The target is an Lrp/AsnC family transcriptional regulator from Tateyamaria sp.

Target sequence: MEKLDNQDAKILRELQRDASLSLDQLADAIGLSRNACWRRVRAMDEAGIITGRVALVDPSAVGLGLMVFMQVRTHSHDPDWQTKFRTATQTISGILSVYRMTGDLDYLIRARVADMAGYDALYQQLIHLVPIADVSASFVMEEIKDTTALPL

Starting minibinder: GLVPVEFTRKQVELAIEIAEFFARRVRSRRIRRRLRRAAREYRRQLASGDYVLEAPPPSSLPPFSPDQTPEERWDASVDRFEAGIFEVGERVQ

A model of the two together, with the target as the first chain:
């Protein structure tokens, strides 16, 4: 299983759409026998191509309706600073993604909180744990598209 | 020139929440007054049901600069609020 073939791609497309399908349902959707489908899914699991299976949750239903992007610039490229930043962002539960960026910004943080008070708490946690020179926050007004599905 | 920016009710409510939150947090009375004025304008939209703002295009707003003082950064942030862009820059030092 060193390279995905067309049948592997079909399986991944179906699983990204609905991972709760039974093996029989998945096999029927792809046009494979139950055993052939099972072997392919197992191989992709073992190879680490399938990294996990999770439920998707409506943020509004759980009171986390505010998404914010935080744009960070630092004065320092110090490895001690980078370690502190990495650790802080990995431990703050409202932080969902952290990217080291090209261009004018050093880092981009994607976070989800309940409201502005939640944002402030997250912001205060971050600046208390690591010295940051410059932060700007962009509050998401509308989530037009937010998908985990990769185009296969 | 000014261009129309159209909002939903929820987006106007969020704009109000953001502006009023930062109005309570800022130390400058002048910046606080500017934030409250921006919030009042959005409250006027909410009351009238007219969610169209005539604003400068986003390209006409200068980017945040590391050379800005904290108060200049707040003025730039309020300029964004008045233009329908909800980006706030904070100088930590």
């Amino acid at each position: 299983m060193e390279k995905l073939d067309n049948q592997d791609a079909k399986i991944l497309r179906e699983l990204q759409r609905d991972a709760s399908l039974s093996l029989d349902q998945l096999a029927d959707a792809i046009g494979l026998s139950r055993n052939a489908c099972w072997r392919r899914v197992r191989a992709m699991d073992e190879a680490g191509i399938i990294t996990g299976r999770v439920a998707l949750v409506d943020p509004s239903a759980v009171g986390l309706g505010l998404m914010v992007f935080m744009q960070v610039r630092t004065h320092s490229h110090d490895p001690d600073w980078q370690t502190k930043f990495r650790t802080a962002t990995q431990t703050i539960s409202g932080i969902l993604s952290v990217y080291r960026m090209t261009g004018d910004l050093d880092y981009l943080i994607r976070a989800r909180v309940a409201d502005m008070a939640g944002y402030d708490a997250l912001y205060q946690q971050l600046i208390h744990l690591v010295p940051i020179a410059d932060v700007s926050a962009s509050f998401v007004m509308e989530e037009i598209k937010d998908t985990t599905a990769l185009p296969l | 020139g000014l261009v129309p920016v159209e909002f939903t009710r929820k987006q106007v409510e969020l704009a109000i929440e953001i502006a009023e939150f930062f109005a309570r947090r800022v130390r400058s009375r002048r910046i606080r007054r500017r934030l409250r004025r921006a919030a009042r304008e959005y409250r006027r939209q909410l009351a009238s049901g007219d969610y169209v703002l005539e604003a400068p295009p986003p390209s006409s707003l200068p980017p945040f600069s590391p050379d800005q003082t904290p108060e200049e950064r707040w003025d730039a942030s309020v300029d964004r609020f008045e233009a329908g862009i909800f980006e706030v820059g904070e100088r930590v030092q």

All structures here are modeled, so read every effect on binding as a prediction, not a measurement.

Swapped into the starting design, our first template, Q11I, L14I and G89Y are predicted to impair binding. In the binder's first helix, Gln11 rests against target Met141, and Leu14 against Leu66 and Met141. Gly89, on the binder's third strand, only grazes target Val135 and Ser136. The variant has no reliable pose, so its contacts cannot be read.

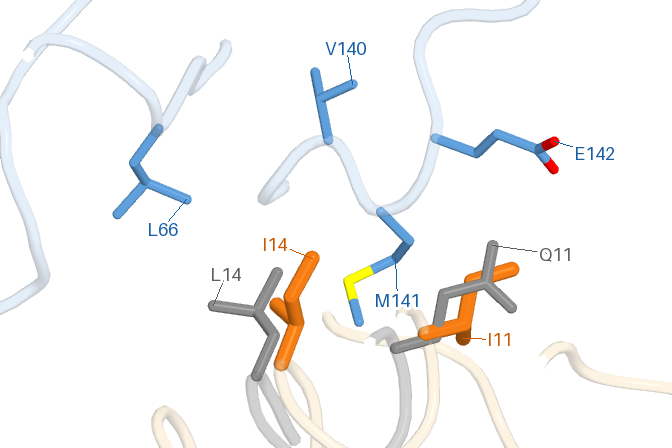
L14I and Q11I near target Leu66 and Met141, with old side chains gray, new ones orange and target residues blue. The close-ups each come from a single predicted structure, whose polar contacts are dashed; the text goes by what most predictions agree on, which may be fewer bonds.

In silico, the E87Q, V88K and G89I variant's affinity declines relative to the template. All three sit on the third strand, where Val88 forms a backbone hydrogen bond with target Ala137. Lysine could keep that bond but favors strands less than valine does. With no dependable pose, the cause stays open.

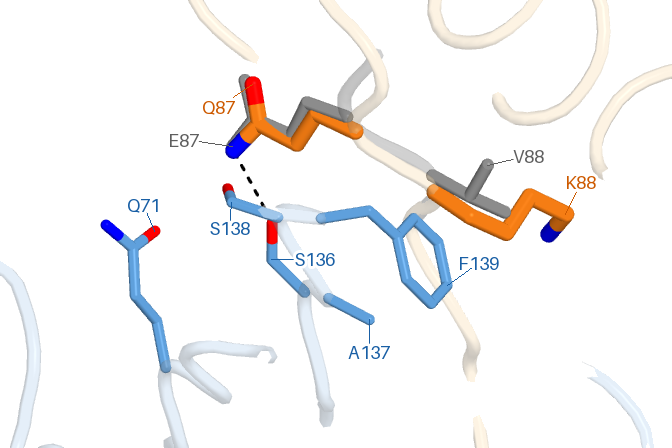
V88K and E87Q beside target Gln71 and Ser136 through Phe139.

After R25M, F64D and G89L, the binder is expected to lose affinity. Methionine cannot reproduce the salt bridge from Arg25, in the first helix, to target Asp120. Aspartate replaces a loop phenylalanine that leans on target Ser136. Again a bulky residue at 89 accompanies an uncertain pose, though any of the three could be responsible.

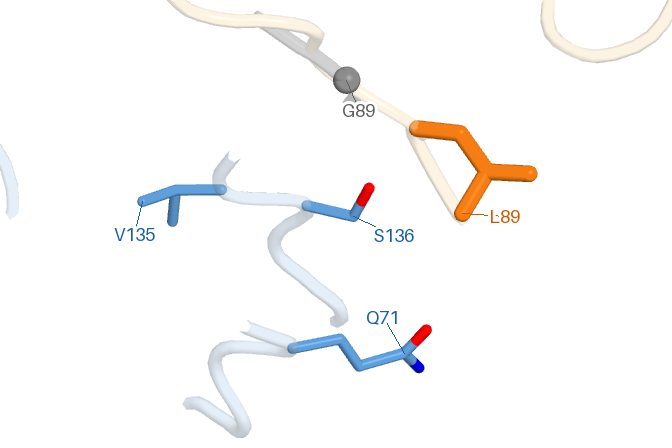
G89L near target Gln71, Val135 and Ser136.

Introducing E17Q, I18M and E90P into the template is predicted to weaken binding. In the first helix, Glu17 hydrogen-bonds to the backbone of target Met116, while Ile18 contacts Met116 and Phe139. Glu90 pairs its backbone with target Val135. Proline lacks an amide hydrogen and suits strand pairing poorly, which may help explain why no clear pose emerges.

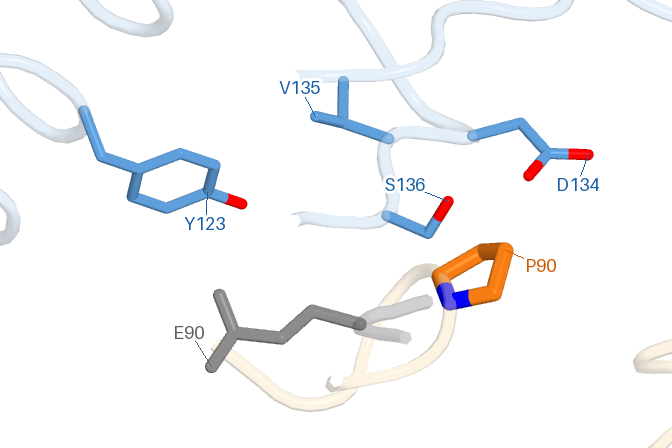
E90P near target Tyr123 and Asp134 through Ser136.

For the Q11L, E17W and F21N variant, computed affinity falls far below the template's. Phe21, in the first helix, covers target Met116, Ala117 and Asp120. Polar asparagine is probably a poor cover for that patch, and tryptophan removes Glu17's hydrogen-bonding carboxylate. The modeled pose is too uncertain to separate these effects.

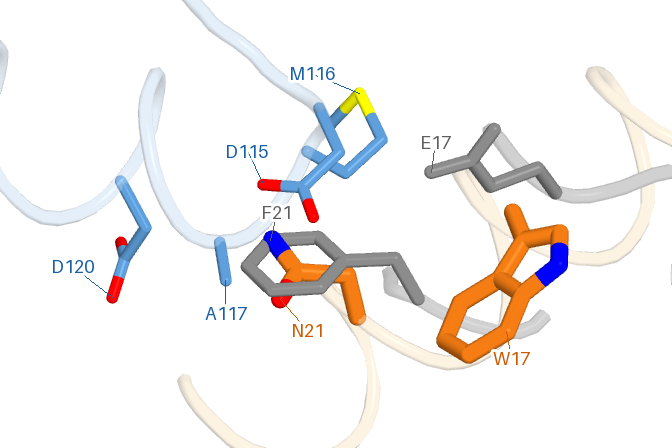
F21N and E17W near target Asp115, Met116, Ala117 and Asp120.

With F86Y and Q93I, the binder should roughly match the template in predicted affinity. Tyr86, in the loop before the third strand, keeps phenylalanine's backbone bond to target Phe139 and its contact with Met141. At the binder's tail, Ile93 trades a glancing contact with target Ala133 for packing against Pro131 and Ile132. Added contact need not pay, and neither substitution is kept.

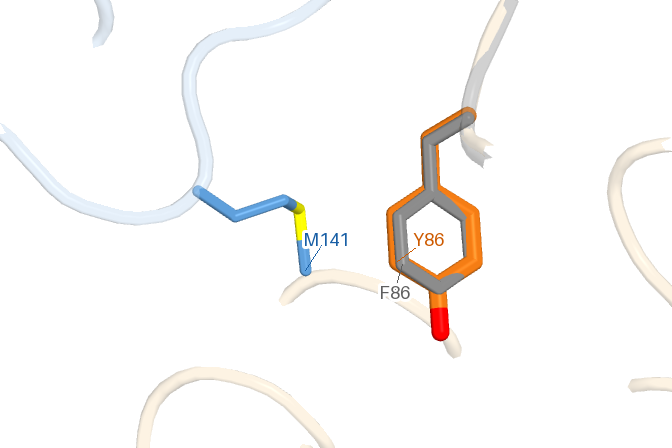
F86Y beside target Met141.

Placed in the template, L14R and E87S leave modeled binding essentially unchanged. Arg14 still reaches target Leu66 and Met141, presumably using its long aliphatic stem as leucine's stand-in. Ser87 hydrogen-bonds to target Ser138, which glutamate only brushed. The starting design remains the template.

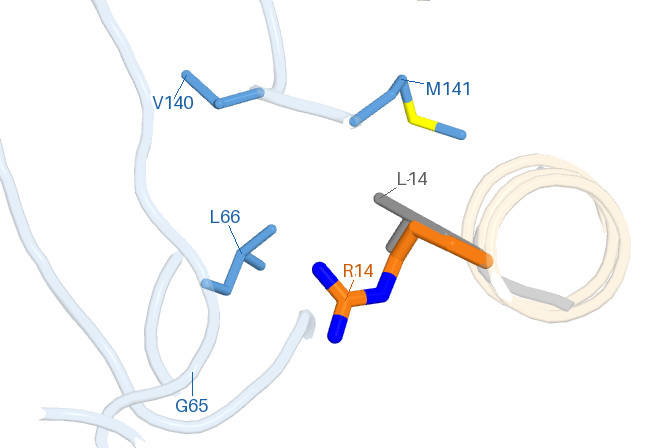
L14R near target Gly65, Leu66, Val140 and Met141.

In silico, the F86Y, E87M and V88A variant's affinity drops sharply. No trustworthy pose is found. Since Tyr86 was tolerated earlier, suspicion falls on the other two substitutions. Alanine, like lysine before it, gives up the strand-favoring branched shape of Val88 opposite target Ala137.

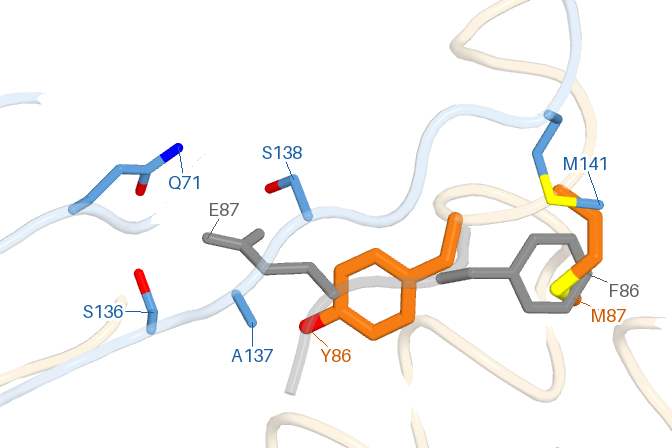
F86Y and E87M, overlaid on the earlier design's pose, near target Gln71, Ser136 through Ser138 and Met141.

After G89S and R91E, the binder shows a predicted gain in affinity. Where glycine hardly made contact, Ser89 fits against target Ser136 and hydrogen-bonds to it. Glu91 gives up arginine's salt bridge to target Asp134, although binder Val92 now contacts that residue. Binder Phe64 and Glu90 lose their packing on Ser136 and Tyr123, respectively. The serine is the likelier source of the gain, and both substitutions enter the new template.

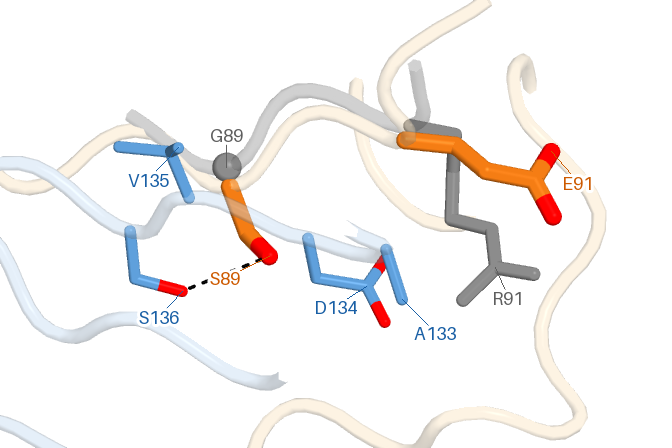
G89S and R91E along target Ala133 through Ser136.

Swapped into this template, F22Y, S89R and E91R are predicted to impair binding severely. Tyr22, in the first helix, retains phenylalanine's contacts with target Met116 and Phe139. Arg89 still lies against target Ser136 but loses the hydrogen bond, a plausible cost. Arg91 only skims target Asp134, without restoring the salt bridge.

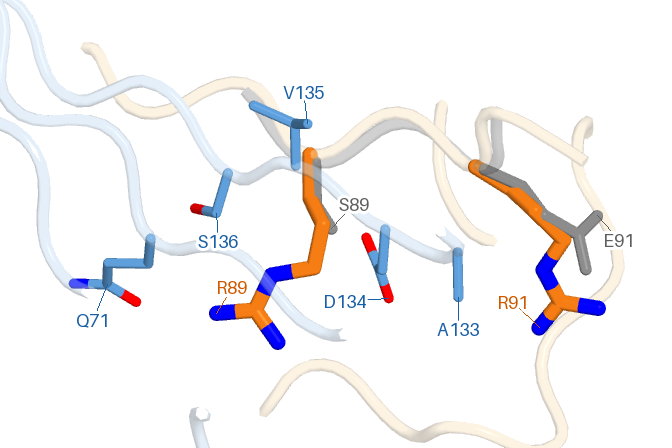
S89R and E91R near target Gln71 and Ala133 through Ser136.

The E17Q, E87Q and S89R variant's computed affinity declines relative to the template. Gln17 loses the hydrogen bond to target Met116, and Arg89 brings its positive charge close to the target's Arg73. The binder's own Arg73, in its third helix, loses a salt bridge to target Asp134. A new hydrogen bond from Gln87 to target Ser136 and packing of binder Arg25 on Tyr123 apparently cannot compensate.

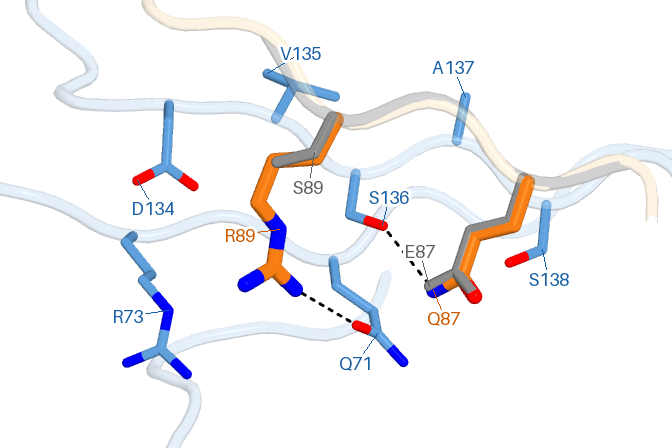
S89R and E87Q near target Gln71, Arg73 and Asp134 through Ser138.

Following E17N and E90I, the binder is expected to lose affinity. Shorter than glutamate and uncharged, Asn17 scarcely reaches target Met116 and makes no hydrogen bond. Ile90 preserves the backbone pairing with target Val135, so the visible loss lies at position 17.

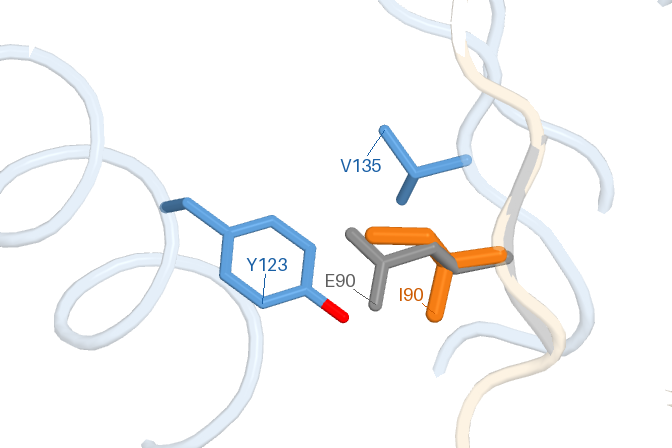
E90I near target Tyr123 and Val135.

Added to the template, L14V and E91P are predicted to weaken binding. Val14 keeps target Met141 but no longer touches Leu66, suggesting that this position needs the reach that leucine and arginine offer. Pro91 makes as little contact as glutamate did, though it may strain the strand.

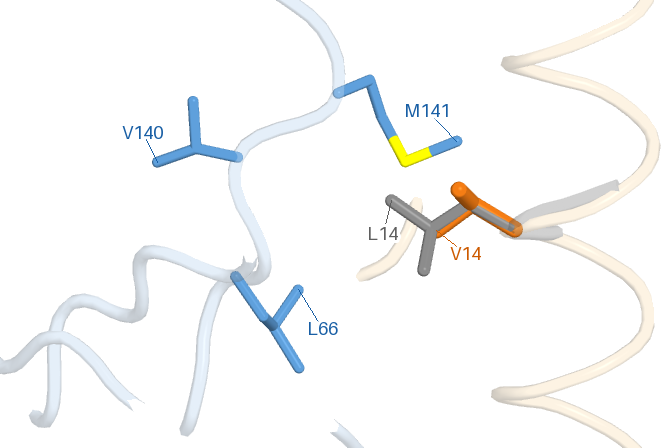
L14V near target Leu66, Val140 and Met141.

In silico, the F21V, F22Y and E87Q variant's affinity improves over the template. Val21 still covers target Met116 and Asp120, Tyr22 keeps Met116 and Phe139, and Gln87 stays in light contact. Elsewhere, binder Arg25 and Glu90 both gain packing against target Tyr123. The helix may be settling differently, but this step cannot credit any one substitution. All three are carried forward.

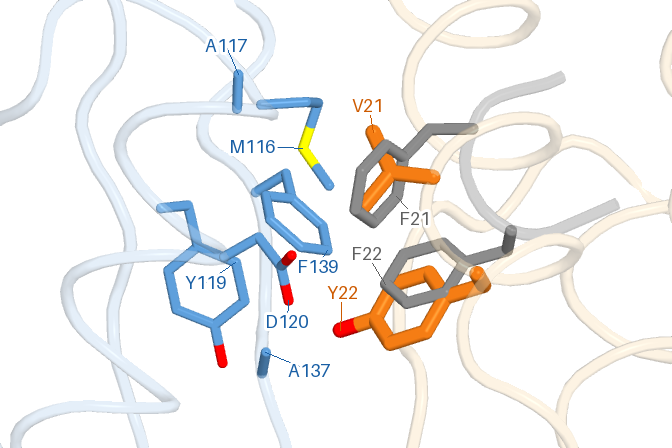
F22Y and F21V near target Met116, Ala117, Tyr119, Asp120, Ala137 and Phe139.

After A15G, A19G and E91R, the binder gains predicted affinity. Positions 15 and 19, in the first helix, make no steady target contact before or after, so contacts cannot explain their role. Arg91 now lies against target Asp134 and forms a salt bridge, replacing a like charge with an opposite one. It failed to do so alongside Arg89, which suggests that its neighbors matter. This variant becomes the template.

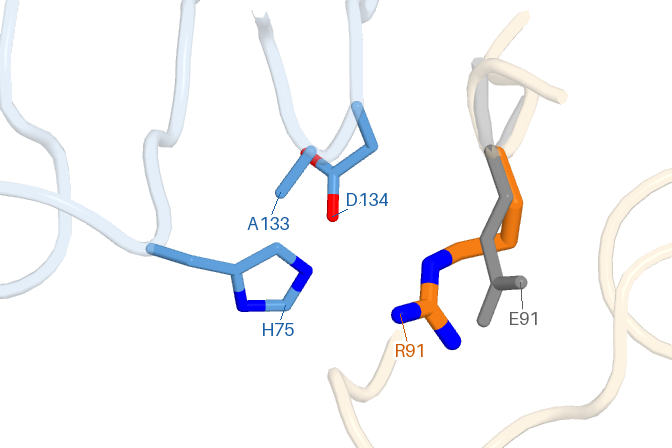
E91R near target His75, Ala133 and Asp134.

Swapped into the template, P70A, E82Q and S89R are predicted to impair binding greatly. The first two lie in the third helix, without steady target contact. Arg89 again loses the hydrogen bond to target Ser136 and approaches the target's Arg73. Gln87 picks up a bond to Ser136, but the bridge from binder Arg91 to Asp134 disappears. Arginine at 89 probably disturbs this whole stretch.

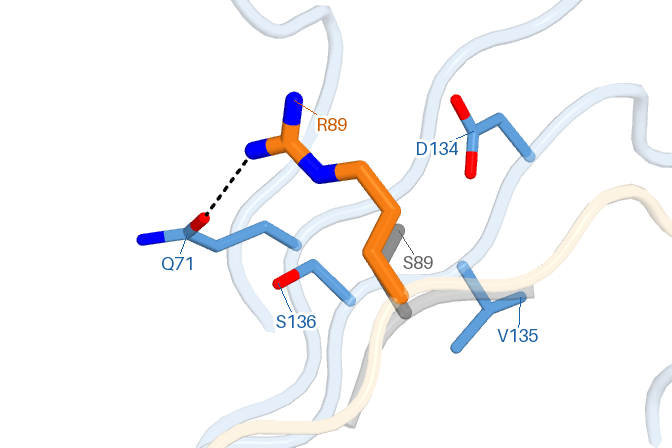
S89R near target Gln71 and Asp134 through Ser136.

For the R29P and Q45L variant, computed affinity falls steeply. Both positions belong to the second helix and have no steady contact with the target, yet the variant lacks a credible pose. Proline may distort the helix and with it the fold that presents the binding surface.

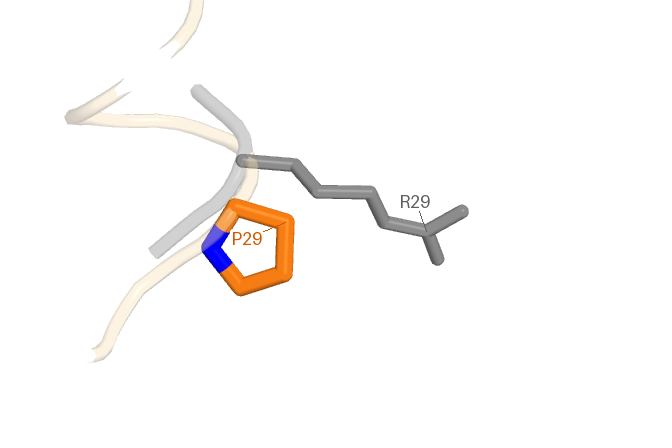
R29P overlaid on the earlier design's pose, with no target residue close enough to draw.

The best design is therefore the template reached with A15G, A19G and E91R. Relative to the start, it carries A15G, A19G, F21V, F22Y, E87Q and G89S, with position 91 back to arginine. Its modeled interface is confident, and its predicted binding is far better than the starting design's.

Final sequence: GLVPVEFTRKQVELGIEIGEVYARRVRSRRIRRRLRRAAREYRRQLASGDYVLEAPPPSSLPPFSPDQTPEERWDASVDRFEAGIFQVSERVQ

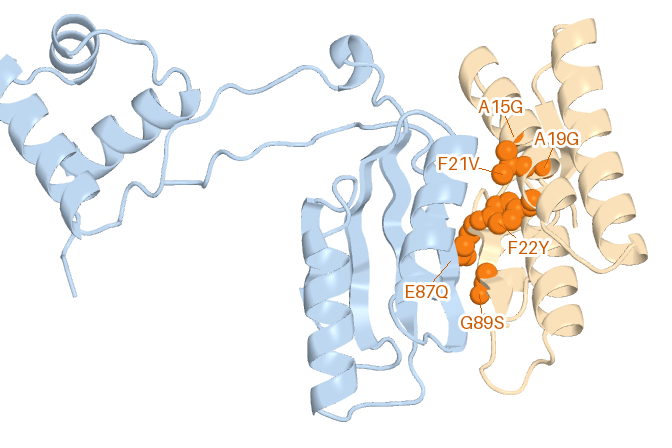
The final complex, with the target pale blue, the binder pale orange and side chains that differ from the start as orange spheres.

The predictions favor a binder that pairs a strand with the target and lays a helix beside it. Binder residues 86, 88, 90 and 92 make backbone hydrogen bonds to target Phe139, Ala137, Val135 and Ala133. This stretch suits an aromatic ring at 86, valines at 88 and 92, and a small hydroxyl-bearing side chain at 89 facing target Ser136. Binder Glu90 meets target Tyr123, while binder Arg73 and Arg91 complement Asp134.

On the helix, the models favor Gln11 against target Met141, a side chain at 14 long enough to reach Leu66, and nonpolar or aromatic residues at 18, 21 and 22 around Met116 and Phe139. Glu17 supplies a hydrogen bond to the Met116 backbone, and Arg25 a salt bridge to Asp120.

Because substitutions were tested in groups, the warnings are inferences. The predictions argue against bulk or positive charge at 89, replacing Glu17 or Val88, a short branched residue at 14, and new prolines in the pairing strand or the second helix.